# Nanobody mutations against an HxlR-type helix-turn-helix protein

The target was an HTH hxlR-type domain-containing protein from Actinomycetes, possibly a single domain of it.

Target sequence: MGLVRDVLARVGDKWTVLVITTLGDGPLRFTALHERIAGVSQRMLSQTLRSLTRDGLITRTAYAEVPPRVEYELTPLGRSLSDTVTHVVRWVQAHQIEIVHNREVFDGAGSAAP

Starting nanobody (VHH), numbered sequentially along the chain: QVQLVESGGGLVQAEGSLRLSCLVSGDISDDRPLGWYRQAPGKQREFVARIWNDGVTDYADSVRGRFTISKDNSKKTLYLQMGSLQPEDTAVYYCRLGGYYPYWGQGTQVTVSS

This is the structural model for those sequences.
């Protein structure tokens, strides 16, 4: 139960979701991830990548080149989580007109308060 | 809604060449990456190539130097020029529109005979 809570909190983390979805497009180096994820600091990106690696959601591969090349890639488990996130996004898109309408009705009812 | 339609697959002899096309239709943002993936029988789907909106390209090590990804924004078409084909390149090739809400094509079969 503690693991479930930890993973759910991680899925709710903005940087975790952005890293997972960006890596859904294929492997990337740290600098490329930093460039493609607007607003993330190097410290936060490094922390997020370490956490995802610890959970087996991504792999870090160091290639023997000069200078060395390091890439991050989704594991099969990480891709499974990315697919789950996509389902939530699709649900929001499928219902966004209804949600916006409901918000307008609610906000209009609140403005009529005594 | 976005649709991706691949074409250009087929049977080709080893060392041959083939060009795949992917027509992207529907309402899309120009800032989303486009890419190619492949899945050989009994294997997991793997990254082949990606092109970002700013023109930067990335390739899997297994295809670097042999394949070239490109796009024509006016025709909304993504291309994969495949050269020096080997039997190991045999797979179903998928076009992908990446980002937060990815779309996949149906795939096109590429078969490389020895």
């Amino acid at each position: 139960m503690g693991l479930v809570r930890d993973v759910l909190a991680r899925v709710g983390d903005k940087w975790t979701v952005l890293v997972i979805t960006t890596l859904g497009d294929g492997p990337l180096r740290f600098t490329a991830l930093h460039e493609r994820i607007a607003g993330v600091s190097q410290r936060m990106l490094s922390q997020t990548l370490r956490s995802l690696t610890r959970d087996g959601l991504i792999t870090r591969t160091a290639y023997a080149e000069v200078p060395p090349r390091v890439e991050y890639e989704l594991t099969p488990l990480g891709r499974s989580l990315s697919d789950t996130v996509t389902h939530v996004v699709r649900w929001v898109q499928a219902h966004q007109i209804e949600i916006v309408h409901n918000r307008e009705v609610f906000d209009g009812a609140g403005s009529a308060a005594p | 809604q976005v649709q991706l339609v691949e074409s250009g697959g087929g049977l080709v002899q080893a060392e041959g060449s083939l060009r795949l096309s992917c027509l992207v239709s529907g309402d899309i943002s120009d800032d989303r990456p486009l890419g190619w993936y492949r899945q050989a029988p009994g294997k997991q789907r793997e990254f082949v190539a990606r092109i970002w909106n700013d023109g930067v390209t990335d390739y899997a090590d297994s295809v670097r130097g042999r394949f070239t990804i490109s796009k024509d924004n006016s025709k909304k078409t993504l291309y994969l020029q495949m050269g020096s084909l080997q039997p190991e390149d045999t797979a179903v090739y998928y076009c992908r529109l990446g980002g937060y809400y990815p779309y996949w094509g149906q795939g096109t079969q590429v078969t490389v005979s020895s």

All structures and binding effects described here were computed, so they are plausible estimates and not measurements.

## The binder's CDR2 loop

The first variant carried Arg50Gly, which removed a long, positively charged side chain from CDR2. The starting design could not be placed reliably on the target, so Arg50 had no known partner. This binder was predicted to bind more weakly than the parent sequence, the best design at that point. Its position was also uncertain, and no contacts could explain the difference.

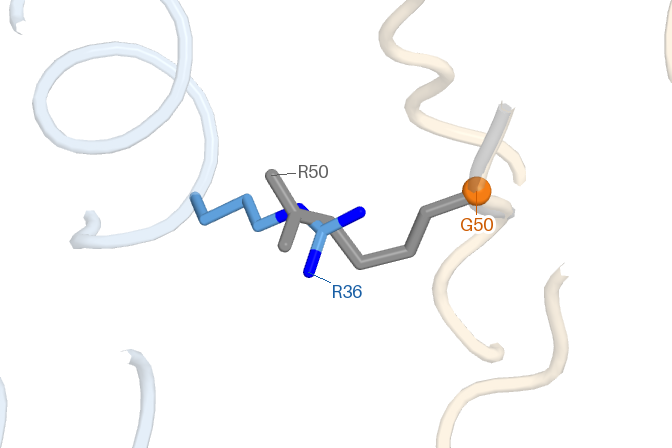
Arg50Gly near target Arg36, with the old binder laid onto the new pose; in close-ups the old side chain is gray, the new one orange and target residues blue. In every panel, a dashed line is a polar contact in that particular model; the discussion ignores those that don't recur across predictions.

Arg50Lys changed the same residue while keeping its charge. In this binder, the mutation reduced predicted binding, and again no dependable pose emerged. Since neither glycine nor lysine could stand in for arginine, its reach or its flat, hydrogen-bonding guanidinium group may have mattered beyond charge alone.

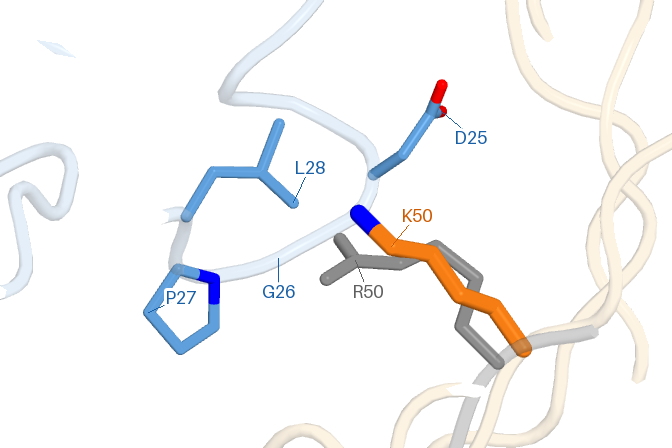
Arg50Lys with target Asp25, Gly26, Pro27 and Leu28.

Asn53Ser and Val56Asp together shortened a polar side chain and replaced a hydrophobic one with an acid, at CDR2 positions with no established contacts. The binder bearing both was predicted to underperform the parent sequence. Its placement stayed unresolved, and the loss could not be assigned to either mutation.

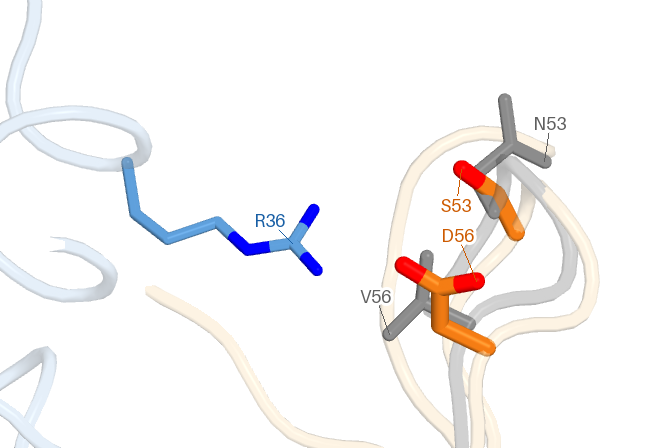
Val56Asp and Asn53Ser with target Arg36.

## The prolines of CDR3 and CDR1

Pro102Asn replaced a rigid CDR3 residue whose surroundings on the target were unknown. This variant was expected to bind less tightly than the parent sequence. It gave no trustworthy pose, though proline restricts the backbone and its removal may have loosened the loop.

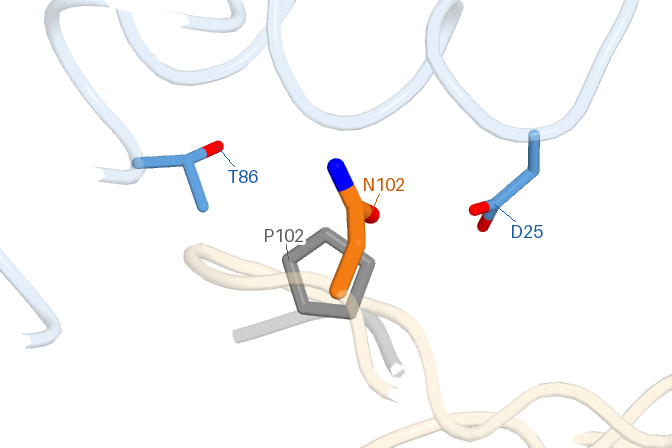
Pro102Asn with target Asp25 and Thr86.

Pro33Lys put a flexible, positive side chain in CDR1, where the proline likewise had no assigned partner. The mutation lowered modelled binding. With the complex still poorly defined, the effects of lost rigidity and added charge could not be separated.

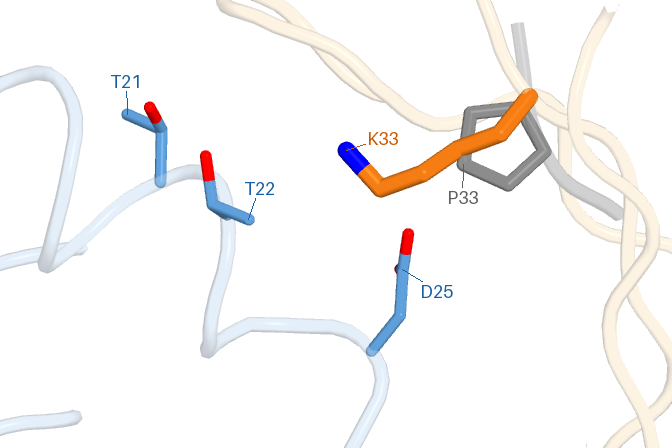
Pro33Lys with target Thr21, Thr22 and Asp25.

## The binder's CDR3 loop

Tyr100Glu and Tyr103Asp exchanged two aromatic residues, neither with a known contact, for acids. The binder bearing this pair fell short of the parent sequence in the prediction. It had no settled orientation. Charged groups are costly to bury, which could have contributed, but neither mutation was tested alone.

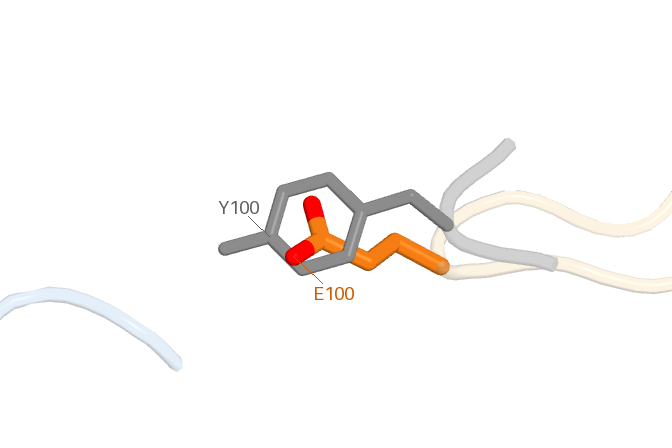
Tyr100Glu, with the old binder laid onto the new pose and no target residue close enough to draw.

Tyr100Leu replaced the first of those unplaced tyrosines with a smaller, purely hydrophobic side chain. This binder was predicted to bind more strongly than the parent sequence. A credible pose appeared, with Leu100 resting against target Thr21. A branched aliphatic group probably fitted this helical surface better than a broad ring with a hydroxyl. The variant became the new parent sequence.

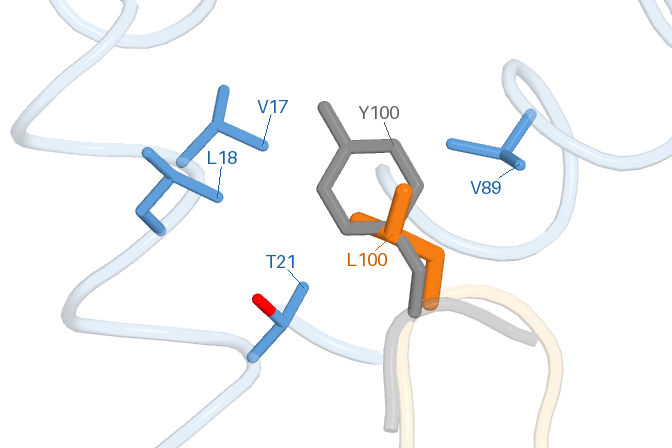
Tyr100Leu with target Val17, Leu18, Thr21 and Val89.

Leu100His put a polar ring in place of the leucine that touched target Thr21. In this binder, the mutation weakened computed binding. The pose became uncertain again. Leucine had now done better than both tyrosine and histidine, suggesting a site that preferred a nonpolar, nonaromatic side chain.

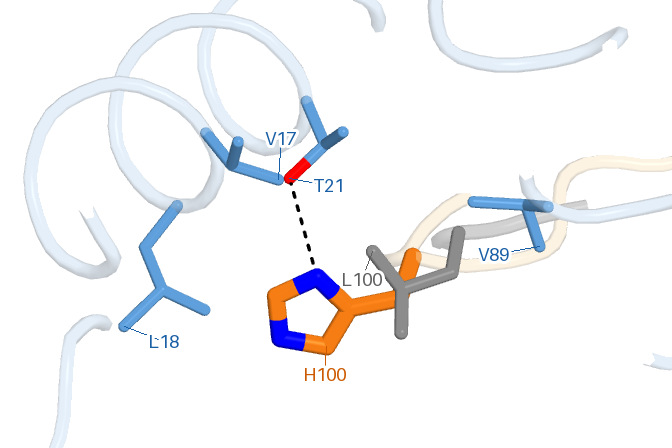
Leu100His with target Val17, Leu18, Thr21 and Val89.

Tyr101Ala cut back the neighboring residue, whose ring lay against target Arg90 and Gln93. The binder bearing it was predicted to outperform the parent sequence. Ala101 kept the contact with Arg90 but not with Gln93. Elsewhere, binder Leu100 reached target Val89, and binder Arg96 gained packing against target Gly24. Removing bulk seemingly let the loop sit more snugly, which outweighed the contact given up. The mutation was carried forward.

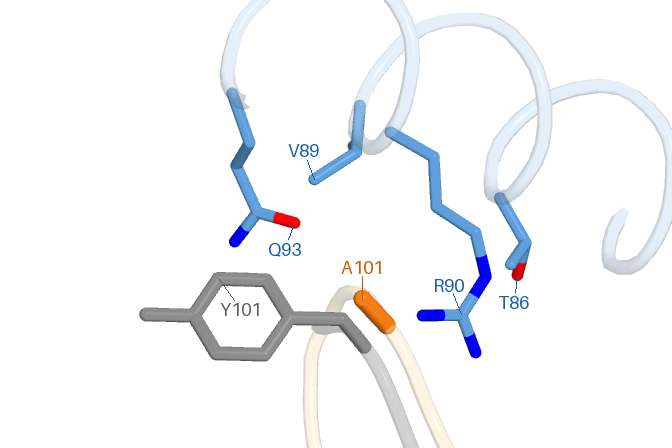
Tyr101Ala with target Thr86, Val89, Arg90 and Gln93.

Arg96Asn shortened and neutralized a residue at the base of CDR3. The arginine formed a salt bridge with target Asp25, hydrogen-bonded to the backbone of Gly24 and packed against both, although it also lay near the like charge of target Arg79. This binder was predicted to bind far more weakly than the parent sequence. No reliable pose remained. Asparagine probably lacked the length and charge to hold the Asp25 loop, and any relief of repulsion did not compensate.

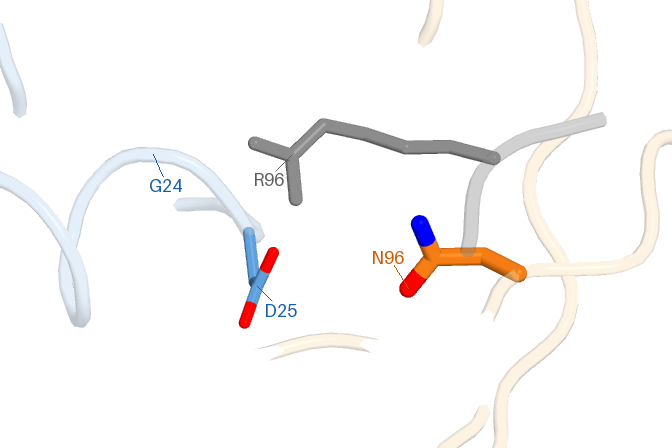
Arg96Asn with target Gly24 and Asp25.

## CDR2 and the target surface around Arg36

Asp54Thr removed the charge from a CDR2 residue that formed a salt bridge with target Arg36. In this binder, the mutation boosted predicted binding. Thr54 hydrogen-bonded to the backbone of target Glu35 and packed against Glu35, Arg36 and Ala38. With a hydroxyl and a methyl group, threonine could plausibly serve both roles without bringing a negative charge near Glu35.

The whole binder also shifted. Its Asp31 met target Leu18, its Trp52 met Thr22, and its Arg50 formed a salt bridge with Asp25. In exchange, binder Pro33 and Tyr37 lost their contacts with target Asp25, and binder Phe47 left Gly26. The gain may therefore have come from the new arrangement as much as from threonine itself. This variant became the parent sequence.

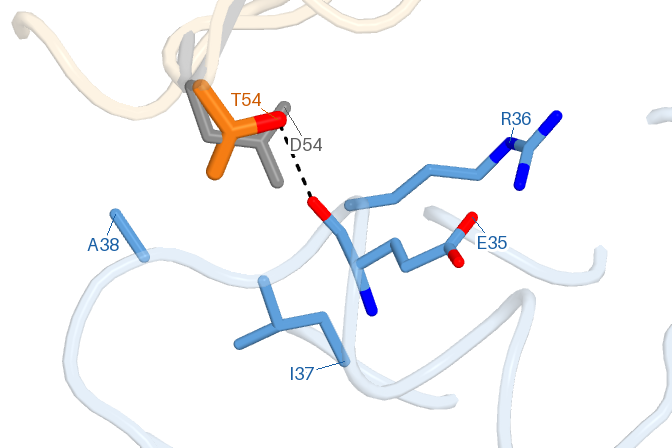
Asp54Thr with target Glu35, Arg36, Ile37 and Ala38, the old binder laid onto the new pose.

Thr54Arg placed a long, positive side chain where threonine had fitted against target Glu35, Arg36 and Ala38. The binder bearing it was predicted to underperform the parent sequence by a wide margin. It could no longer be positioned with confidence. Arginine was probably too large for the site and may have been repelled by target Arg36.

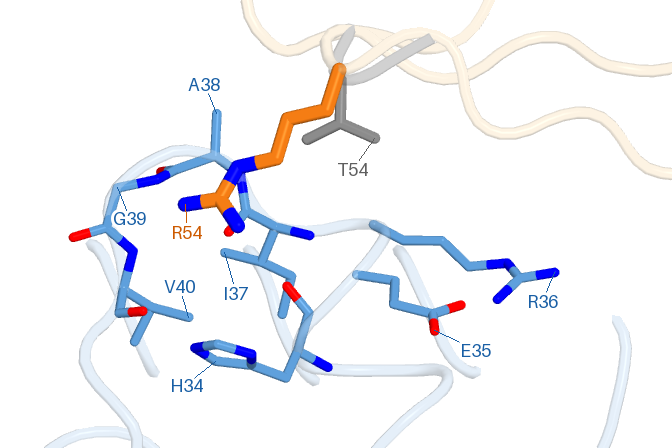
Thr54Arg laid onto the earlier design's pose, with target residues His34 through Val40.

## CDR3 and the target helices

Tyr103Ile replaced a tyrosine that both hydrogen-bonded to target Gln93 and packed against it. This binder was expected to bind about as strongly as the parent sequence. Ile103 made no consistent contact with the target, implying that the Gln93 interaction had contributed little. The mutation was not kept.

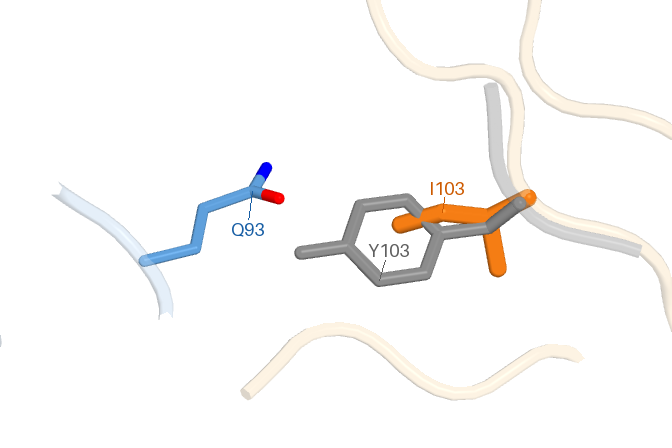
Tyr103Ile with target Gln93.

Tyr103Phe removed only the hydroxyl, the group able to bond to Gln93, from the same tyrosine. The mutation left modelled binding essentially unchanged. Phe103 still lay against Gln93 without the hydrogen bond. Such a bond may gain little when water can satisfy both partners equally well. The parent sequence stayed as it was.

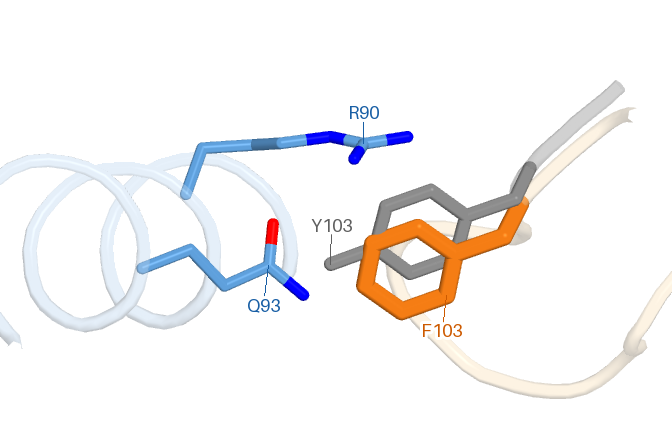
Tyr103Phe with target Arg90 and Gln93.

Ala101Asn added a polar amide where alanine touched target Val89 and Arg90. The binder bearing it did worse than the parent sequence in the prediction. Asn101 hydrogen-bonded to Arg90 and Gln93, and the backbone of binder Leu100 gained a hydrogen bond to target Thr86. However, position 101 lost its packing on Val89, and binder Tyr103 lost its packing on Gln93. Given alanine's advantage over tyrosine as well, a close fit from a small side chain appeared to matter more here than extra hydrogen bonds.

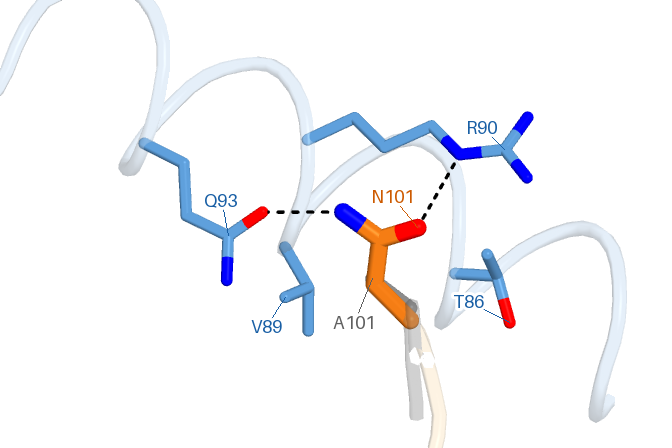
Ala101Asn with target Thr86, Val89, Arg90 and Gln93.

Gly99Ala added a methyl group to a residue that only grazed target Thr21. This binder was predicted to bind about as well as the parent sequence. Ala99 also just brushed Thr21, while binder Leu100 lost its packing against target Val17, Thr21 and Val85. The contacts did not explain why that loss had no apparent cost. Glycine was retained.

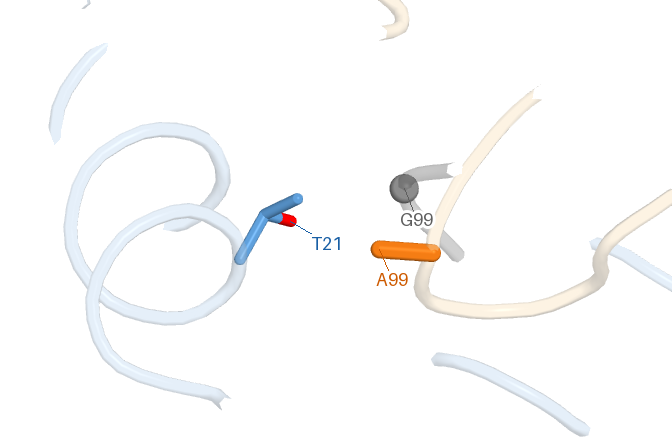
Gly99Ala with target Thr21.

## Aromatic residues in CDR2 and CDR3

Trp52Tyr was combined with Tyr103Phe. The tryptophan had packed against target Thr22 and Arg36, and Tyr103 had its packing and hydrogen bond with target Gln93. In this binder, the two mutations strengthened predicted binding. Tyr52 touched only Arg36, and Phe103 kept only the packing on Gln93. Because Tyr103Phe alone had been neutral in the same parent sequence, Trp52Tyr was the likelier source of the gain, although the two may have cooperated. A smaller ring perhaps sat more comfortably beside Arg36, but no new contact accounted for the improvement. Both mutations were kept.

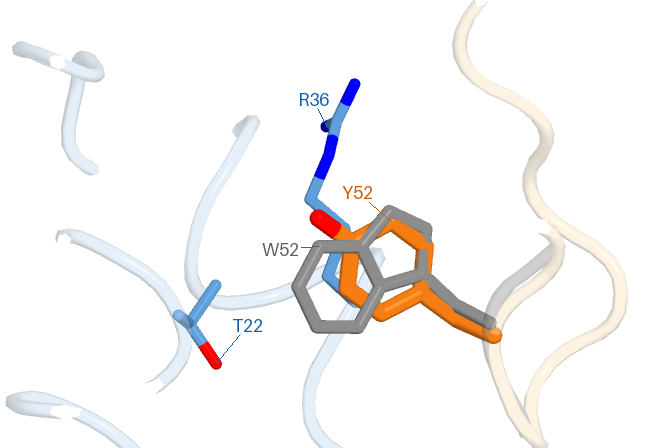
Trp52Tyr with target Thr22 and Arg36.

## The resulting interface and the target's preferences

The best design carried Trp52Tyr, Asp54Thr, Tyr100Leu, Tyr101Ala and Tyr103Phe. It was predicted to bind far better than the starting nanobody, with moderate confidence in the modelled interface.

Final sequence: QVQLVESGGGLVQAEGSLRLSCLVSGDISDDRPLGWYRQAPGKQREFVARIYNTGVTDYADSVRGRFTISKDNSKKTLYLQMGSLQPEDTAVYYCRLGGLAPFWGQGTQVTVSS

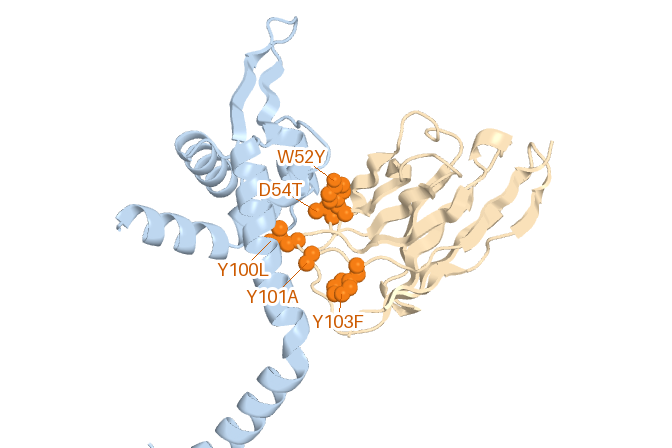
The whole final complex, with the target pale blue, the binder pale orange and side chains that differ from the start shown as orange spheres.

In CDR3, the predictions favored compact, nonpolar side chains. Binder Leu100 covered the patch formed by target Val17, Thr21, Val85 and Val89, while the small Ala101 fitted against Val89 and Arg90. Binder Phe103 rested on target Gln93, but that position also tolerated tyrosine and isoleucine.

In CDR2, they favored a small, neutral hydrogen-bonding residue at position 54, where threonine engaged the backbone of target Glu35. Target Arg36 was central to this side of the interface: binder Tyr52, Thr54 and Val56 packed against it, and binder Asp58 supplied a salt bridge. In CDR1, binder Asp31 added a contact with target Leu18.

The predictions also favored keeping two binder arginines. Arg50 paired with target Asp25 in the final model. Arg96 had done so in an earlier pose, when replacing it was very costly, although it was not among the final contacts.

The changes to avoid, by these predictions, were polar rings at position 100, tyrosine or asparagine at 101, a charged side chain at 54 (especially arginine), and loss of either arginine or of the prolines at 33 and 102. Good fit appeared to count for more on this target than an added hydrogen bond or salt bridge.